# Mutations in a minibinder against a bacterial globin domain

The target was a globin domain-containing protein from a Planctomycetaceae bacterium. Its largely helical site combined nonpolar side chains with polar and charged ones. All structures and binding effects described here were computed rather than measured.

Target sequence: MDISASVPAIMSSKGCIIERFYDRMFAEHPELRRHFTNRDMRIQASMLTVALASVEAYYSHHFPATEHYLKVLGNRHFHEGVRPEDYPKFQTALLETLEDFFGDQWQPDLARQWKEALELAVQTMLEGYHKVYTM

Starting 87-residue binder: QKKKKLKEEELEEFKEFAKSFAEIVKEIAKDLGLTDEEWKELVKEASEDLKDVFKYMMEEFEESSDDLDEKIEEFLEEFMKLVEKDQ

Backbone model:
């Protein structure tokens, strides 16, 4: 299974992956919960799933619109007080969640592809940290 | 002329991205069984994300703010049609 083949399973998980991701992230890094207060967690889970699909699409295809989306997300994280140092925490929790979800299907090639895709996405999001949007 | 042609190509690519984005949003909403109220909020957040992506993309071409606002309104109307297609 390659990264593109894994996305449909993520999108049909009924929010299981996203719920497990948040549970793991907050257990390991309770201070990160401050970024998610006063949010509808079902809406947040929906938008994170969109973001994961976009991470794969950018890794696989390098579409300019997907790149811009990741930069927009990065700029919002900057204004919400998310630090560059927080991204490894997000990445680790997410990769561990995907590993648990896919089980035996989490072969080395799939794991490598998701790690590379997330590293590329984080780099792209950090490029959005200093973007000034014309109002 | 070359800059205008590249702009038109990026606009078409953005439209395909927006179409794909709308389908993903609808699929996720169905998968999670969102209420009508949750659906409206999801569409609102998705629309705001796409609006910001469009602004980011068009600022690379130094578009005027008036022309940009008109194109944003046209895009959002099309996006709303895409997300309501199966309602």
């Amino acid at each position: 299974m390659d990264i593109s083949a894994s996305v449909p399973a993520i999108m049909s998980s009924k929010g299981c992956i996203i719920e497990r991701f948040y549970d793991r992230m907050f257990a390991e890094h309770p201070e990160l919960r401050r970024h998610f207060t006063n949010r509808d967690m079902r809406i947040q889970a929906s938008m994170l799933t969109v973001a994961l699909a976009s991470v794969e699409a950018y890794y696989s295809h390098h579409f300019p619109a997907t790149e811009h989306y990741l930069k927009v997300l990065g700029n919002r994280h900057f204004h919400e007080g998310v630090r560059p140092e927080d991204y490894p925490k997000f990445q680790t929790a997410l990769l561990e969640t995907l590993e648990d979800f896919f089980g035996d299907q989490w072969q080395p090639d799939l794991a490598r592809q998701w790690k590379e895709a997330l590293e590329l996405a984080v780099q792209t999001m950090l490029e959005g940290y200093h973007k000034v949007y014309t109002m | 002329q070359k800059k205008k042609k590249l702009k038109e190509e990026e606009l078409e690519e953005f439209k395909e991205f927006a179409k794909s984005f709308a389908e993903i949003v609808k699929e996720i909403a169905k998968d999670l069984g969102l209420t009508d109220e949750e659906w409206k909020e999801l569409v609102k957040e998705a629309s705001e994300d796409l609006k910001d992506v469009f602004k980011y993309m068009m600022e690379e071409f130094e578009e005027s703010s008036d022309d940009l606002d008109e194109k944003i309104e046209e895009f959002l109307e099309e996006f709303m049609k895409l997300v309501e297609k199966d309602q």

Each variant was made from the best binder so far, the incumbent, and compared with it.

## 1. E27A/L42K

E27A/L42K was predicted to be strongly affinity-reducing. In the incumbent, Glu27 in helix 1 touched target Met11, while Leu42 in helix 2 lay against target Ile43, Ser46 and Met47. The variant could not be placed reliably, possibly because lysine brought a charge into a largely nonpolar patch.

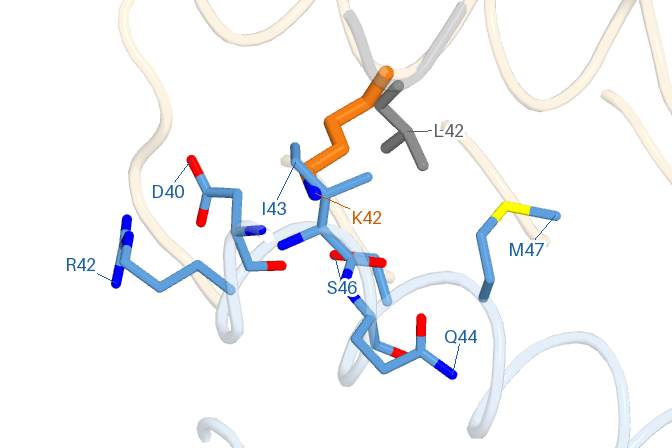
L42K overlaid on the incumbent's pose near target Ile43, Ser46 and Met47, with the old side chain gray, the new one orange and target residues blue. Dashes in these pictures mark polar contacts in a single prediction; some don't hold up in repeat predictions, and the text doesn't count them.

## 2. E13A/M57L

Introduced into the incumbent, E13A/M57L impaired predicted binding. Binder Glu13 had touched target Pro64 and Ala65 and hydrogen-bonded to the latter's backbone, whereas alanine made no persistent contact. Binder Leu57 still met target His68, suggesting that the truncation mattered more.

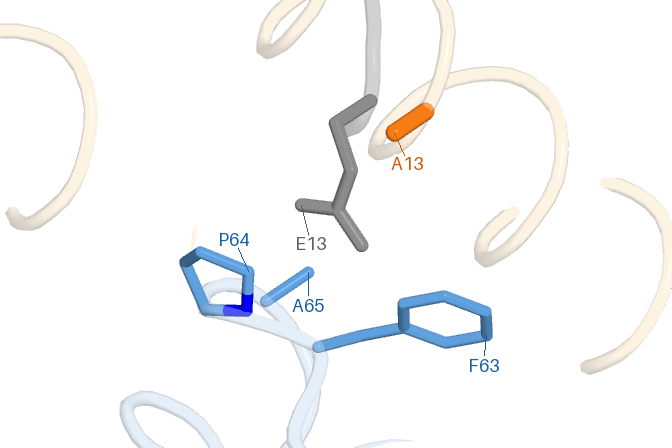
E13A beside target Phe63, Pro64 and Ala65.

## 3. L42D/V53Y

L42D/V53Y appeared in the model to bind far less strongly than the incumbent, and its placement was uncertain. Binder Val53 had fitted against target His68, Tyr69 and Val72. Tyrosine may have crowded that surface, or aspartate may have been poorly solvated beside target Ile43 and Met47.

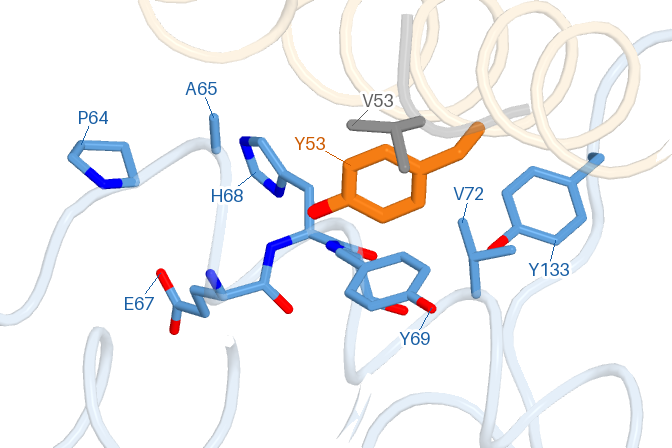
V53Y overlaid on the incumbent's pose near target His68, Tyr69 and Val72.

## 4. E13L/F21V

The binder carrying E13L/F21V underperformed the incumbent in predicted binding. Its Leu13 touched target Pro64 but could not reproduce glutamate's hydrogen bond to target Ala65. Its Val21 retained target Val50 but no longer reached Tyr69. Either loss could have contributed.

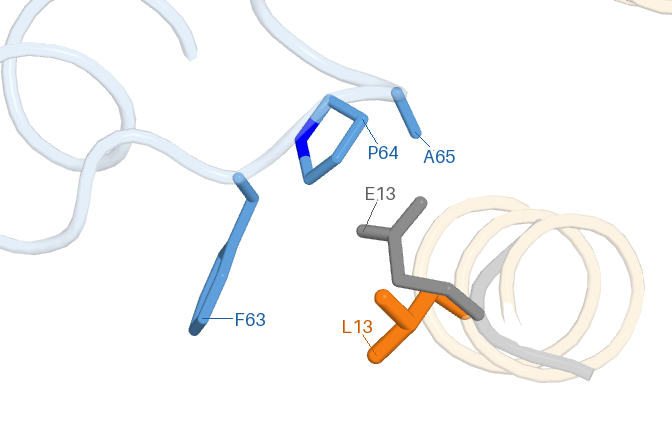
E13L beside target Phe63, Pro64 and Ala65.

## 5. Q1S/I28T

Incorporating Q1S/I28T raised predicted affinity, and this variant became the incumbent. Binder position 1 had no persistent target contact before or after. Binder Thr28 kept isoleucine's contacts with target Ser46 and Thr49 but lost Val50. A small hydroxyl side chain plausibly suited those polar neighbors, although neither mutation was tested alone. Elsewhere, binder Glu59 gained a salt bridge to target Lys131, and binder Asp31 lost its bridge to target Lys14.

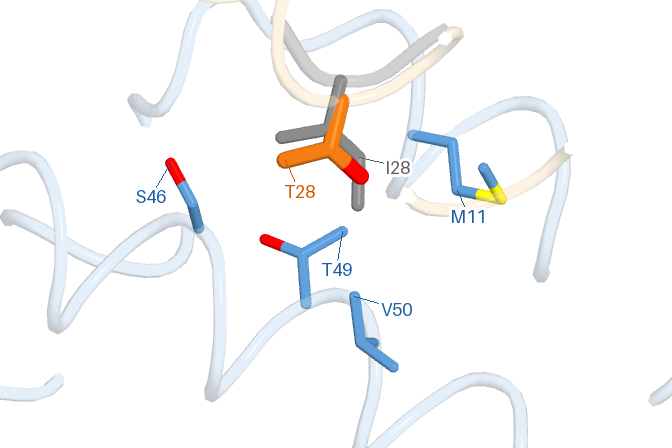
I28T among target Met11, Ser46, Thr49 and Val50.

## 6. L34Q/E45Q

When the binder took on L34Q/E45Q, the predicted result was weaker binding. Its loop residue 34 still touched target Arg42 and added hydrogen bonds to that residue's backbone and to target Ser46, while binder position 45 remained peripheral. These gains may not have offset losses in helix 1, including the hydrogen bond from binder Asp31 to the target Lys14 backbone.

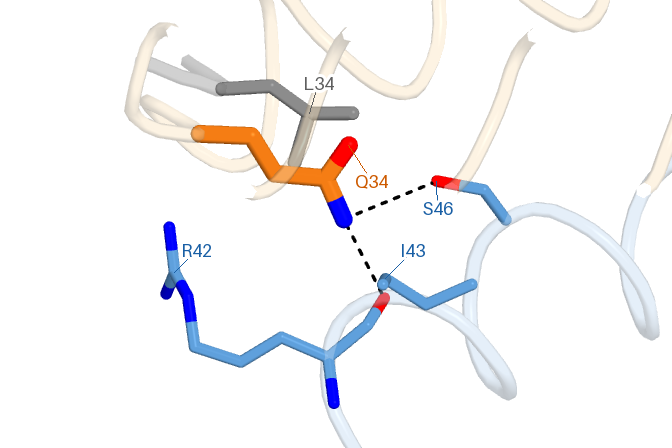
L34Q beside target Arg42, Ile43 and Ser46.

## 7. F17V/G33D

F17V/G33D was computed to be strongly affinity-reducing and yielded no reliable complex. Binder Phe17 had covered target Ala65, Thr66 and Tyr69, and the backbone of binder Gly33 had hydrogen-bonded to target Arg42. Valine may have been too short, and replacing glycine may have strained the loop.

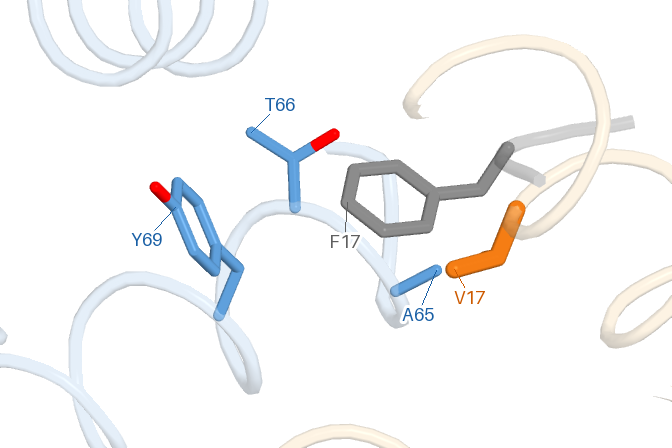
F17V overlaid on the incumbent's pose near target Ala65, Thr66 and Tyr69.

## 8. D31E/D49Q

Swapped into the incumbent, D31E/D49Q impaired modelled binding. The binder's longer Glu31 touched target Lys14 but lost the backbone hydrogen bond and the contact with target Ser12. Binder Gln49 exchanged a salt bridge with target Arg76 for a hydrogen bond to target Tyr69, perhaps a poor substitute for charge pairing.

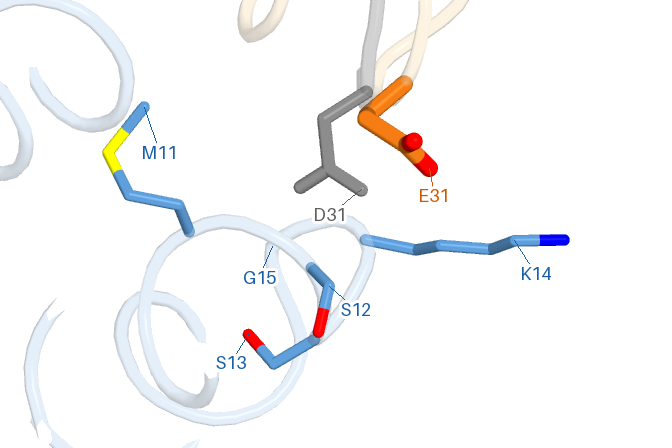
D31E beside target Ser12 and Lys14.

## 9. E41V/M57S

E41V/M57S was predicted to bind about as strongly as the incumbent and was not retained. Binder Val41 preserved contact with target Ile43. Binder Ser57 replaced packing against target Ala65 and His68 with a hydrogen bond to the histidine, while binder Phe14 reached Ala65, possibly compensating.

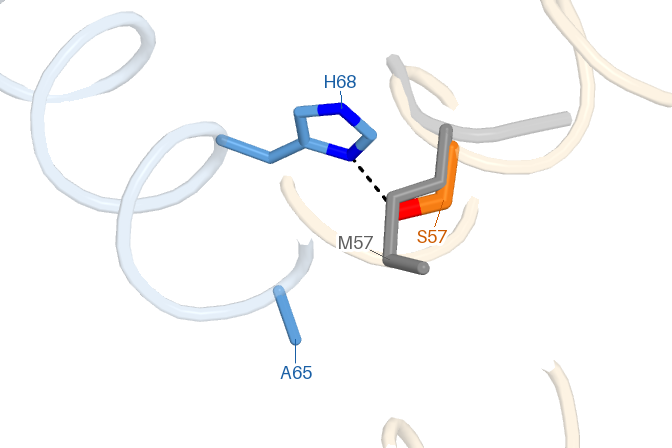
M57S beside target Ala65 and His68.

## 10. F17V/L32F

The binder carrying F17V/L32F fell short of the incumbent in computed binding. Its Val17 kept target Ala65 but lost Thr66 and Tyr69, while its Phe32 additionally reached target Gly15 and Thr49. Because valine allowed a defined complex here, G33D probably contributed to the larger decline in variant 7.

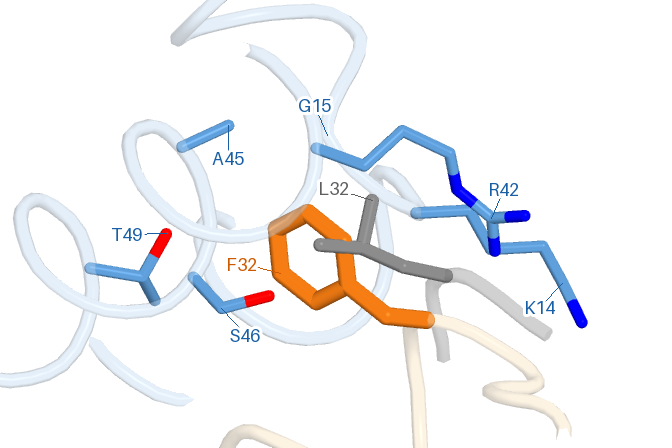
L32F among target Gly15, Arg42, Ala45, Ser46 and Thr49.

## 11. F21Q/E38Q

Incorporating F21Q/E38Q boosted predicted affinity, and both mutations were carried forward. Binder Glu38 had formed a salt bridge with target Arg42 but sat near the like-charged target Asp40. Glutamine gave up the bridge, hydrogen-bonded to that aspartate and touched target Ile43, so relief of repulsion was a plausible, though unisolated, explanation. Binder Gln21 kept target Val50 but lost Tyr69, and binder Thr28 gained a hydrogen bond to target Ser46.

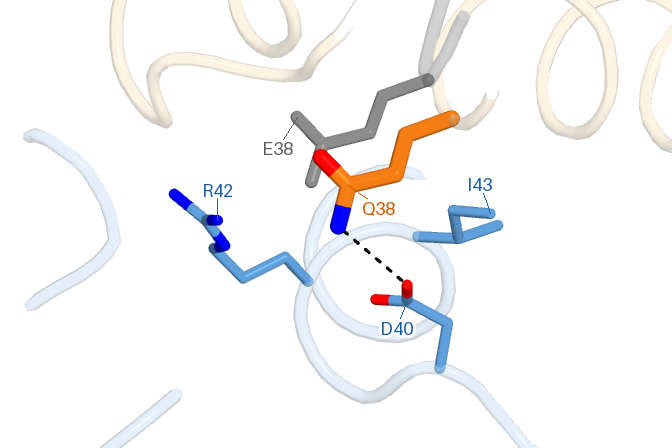
E38Q beside target Asp40, Arg42 and Ile43.

## 12. A29G/D52L

When the binder took on A29G/D52L, predicted binding was essentially unchanged, and the incumbent stood. Binder position 29 made no lasting target contact in either form. Binder Leu52 remained against target Val72 without the salt bridge to target Arg76, suggesting that this bridge was dispensable here.

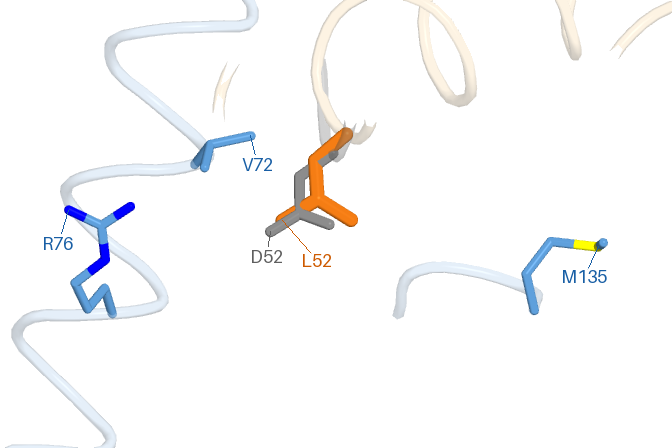
D52L near target Val72, Arg76 and Met135.

## 13. F17D/D52E

F17D/D52E was predicted to be strongly affinity-reducing, with no dependable binding geometry. D52E preserved the charge that had paired with target Arg76. F17D was the likelier cause, because it put a carboxylate where an aromatic ring had covered target Ala65, Thr66 and Tyr69.

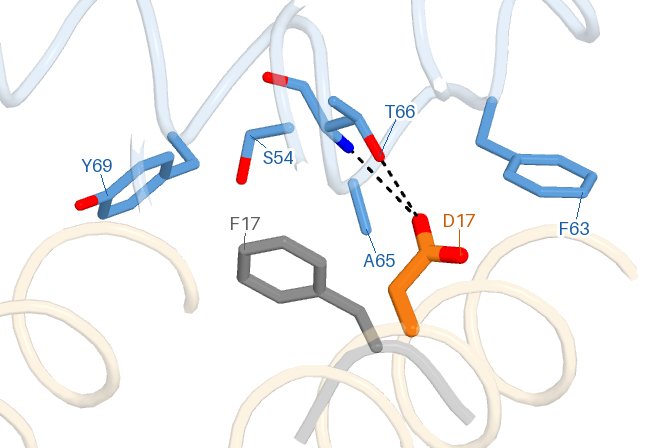
F17D near target Ala65, Thr66 and Tyr69.

## 14. L32Y/L34D

Placed in the incumbent, L32Y/L34D severely impaired predicted binding. Binder Tyr32 engaged target Arg42 but lost leucine's packing against target Ala45 and Ser46. Binder Asp34 had no stable target contact, and binder Gln38 no longer rested against target Asp40 and Ile43. Replacing both leucines with more polar residues apparently disturbed the region around the loop.

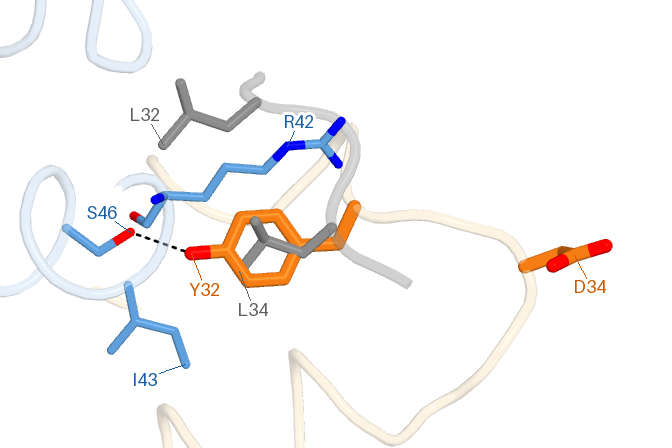
L32Y/L34D near target Arg42, Ile43 and Ser46, with the incumbent overlaid on the new pose.

## 15. L32F/L42W

L32F/L42W appeared in the model to bind far less strongly than the incumbent. Both rings extended their contacts, binder Phe32 notably to target Gly15 and binder Trp42 to target Val50. However, binder Glu13 lost target Ala65, and binder Asp52 lost its bridge to target Arg76. The added bulk may have shifted how the helices sat.

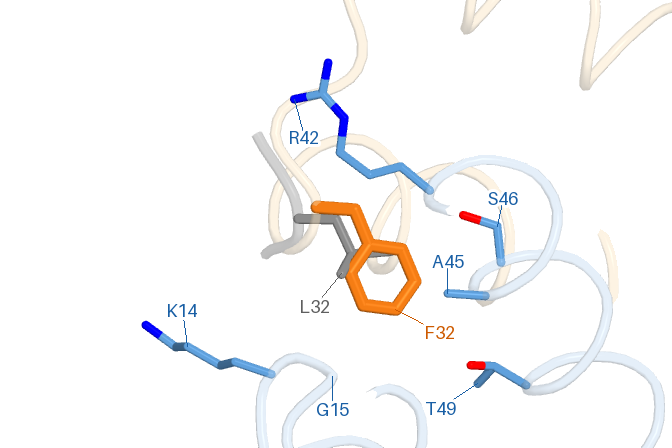
L32F among target Gly15, Arg42, Ala45 and Ser46.

## 16. F17M/L34M

The binder carrying F17M/L34M outperformed the incumbent in predicted binding and replaced it. Its Met17 retained target Ala65 and Tyr69, while its Met34 reached target Ile43 as well as Arg42. Flexible nonpolar chains may have fitted these surfaces better, although their contributions were not separated. Elsewhere, binder Gln21 reached target Tyr69 and binder Glu60 hydrogen-bonded to target His68, while binder Glu13 left target Pro64 and Ala65.

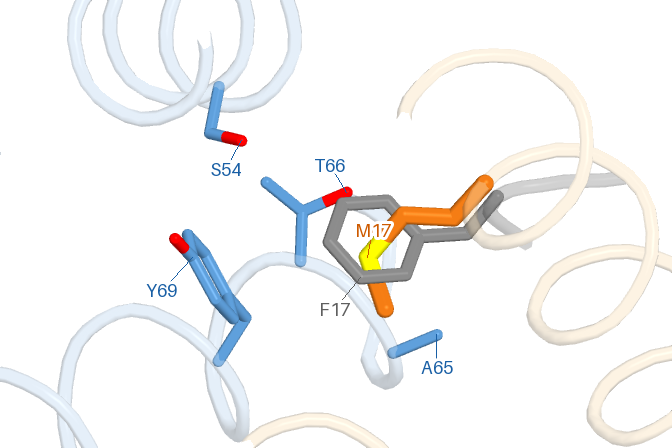
F17M near target Ser54, Ala65, Thr66 and Tyr69.

## 17. E13D/L42F

Incorporating E13D/L42F sharply reduced predicted affinity. Binder Asp13 kept target Phe63 and restored the hydrogen bond to the target Ala65 backbone, and binder Phe42 retained target Ile43, Ser46 and Met47. Binder Glu27 lost target Met11, but the contacts did not explain so large a decline.

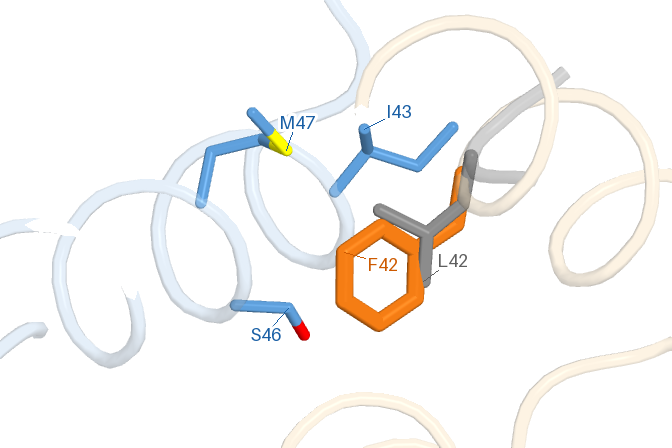
L42F beside target Ile43, Ser46 and Met47.

## Final design and target preferences

Variant 16, carrying Q1S/F17M/F21Q/I28T/L34M/E38Q, was the best overall and was predicted to bind far better than the starting design.

Final sequence: SKKKKLKEEELEEFKEMAKSQAEIVKETAKDLGMTDEQWKELVKEASEDLKDVFKYMMEEFEESSDDLDEKIEEFLEEFMKLVEKDQ

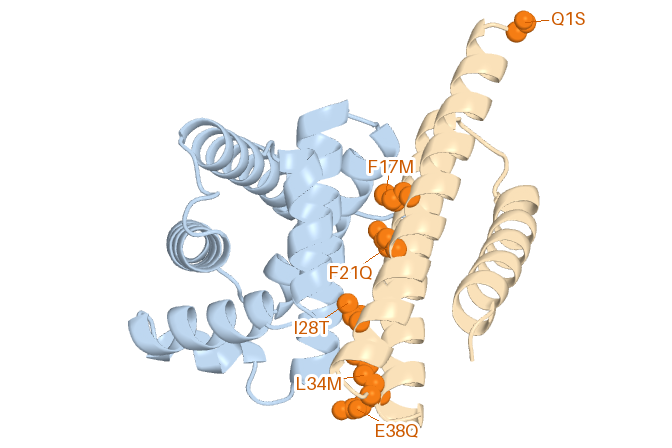
The final complex, with the target pale blue, the binder pale orange and side chains differing from the start as orange spheres.

The predictions favored nonpolar packing from both binder helices and their connecting loop: Met17 against target Ala65 and Tyr69, Met34 against target Arg42 and Ile43, Leu42 against target Ile43 and Met47, and Val53 against target His68, Tyr69 and Val72. Neutral polar binder residues were favored alongside these, with Thr28 beside target Ser46, Gln38 beside target Asp40, and Gln21 accommodated at target Val50. The best binder also retained Leu32 and Gly33 for backbone hydrogen bonds to target Arg42, Asp31 at target Lys14 and Asp49 at target Arg76. Binder positions 41, 52 and 57 appeared more tolerant.

Although paired mutations left individual effects uncertain, the predictions argued against charged or aromatic residues at binder position 42, aromatic residues at 32, valine or aspartate at 17, and polar replacements at 33 or 34. Extra local contacts were no guarantee of better predicted binding, particularly when others were lost across the interface.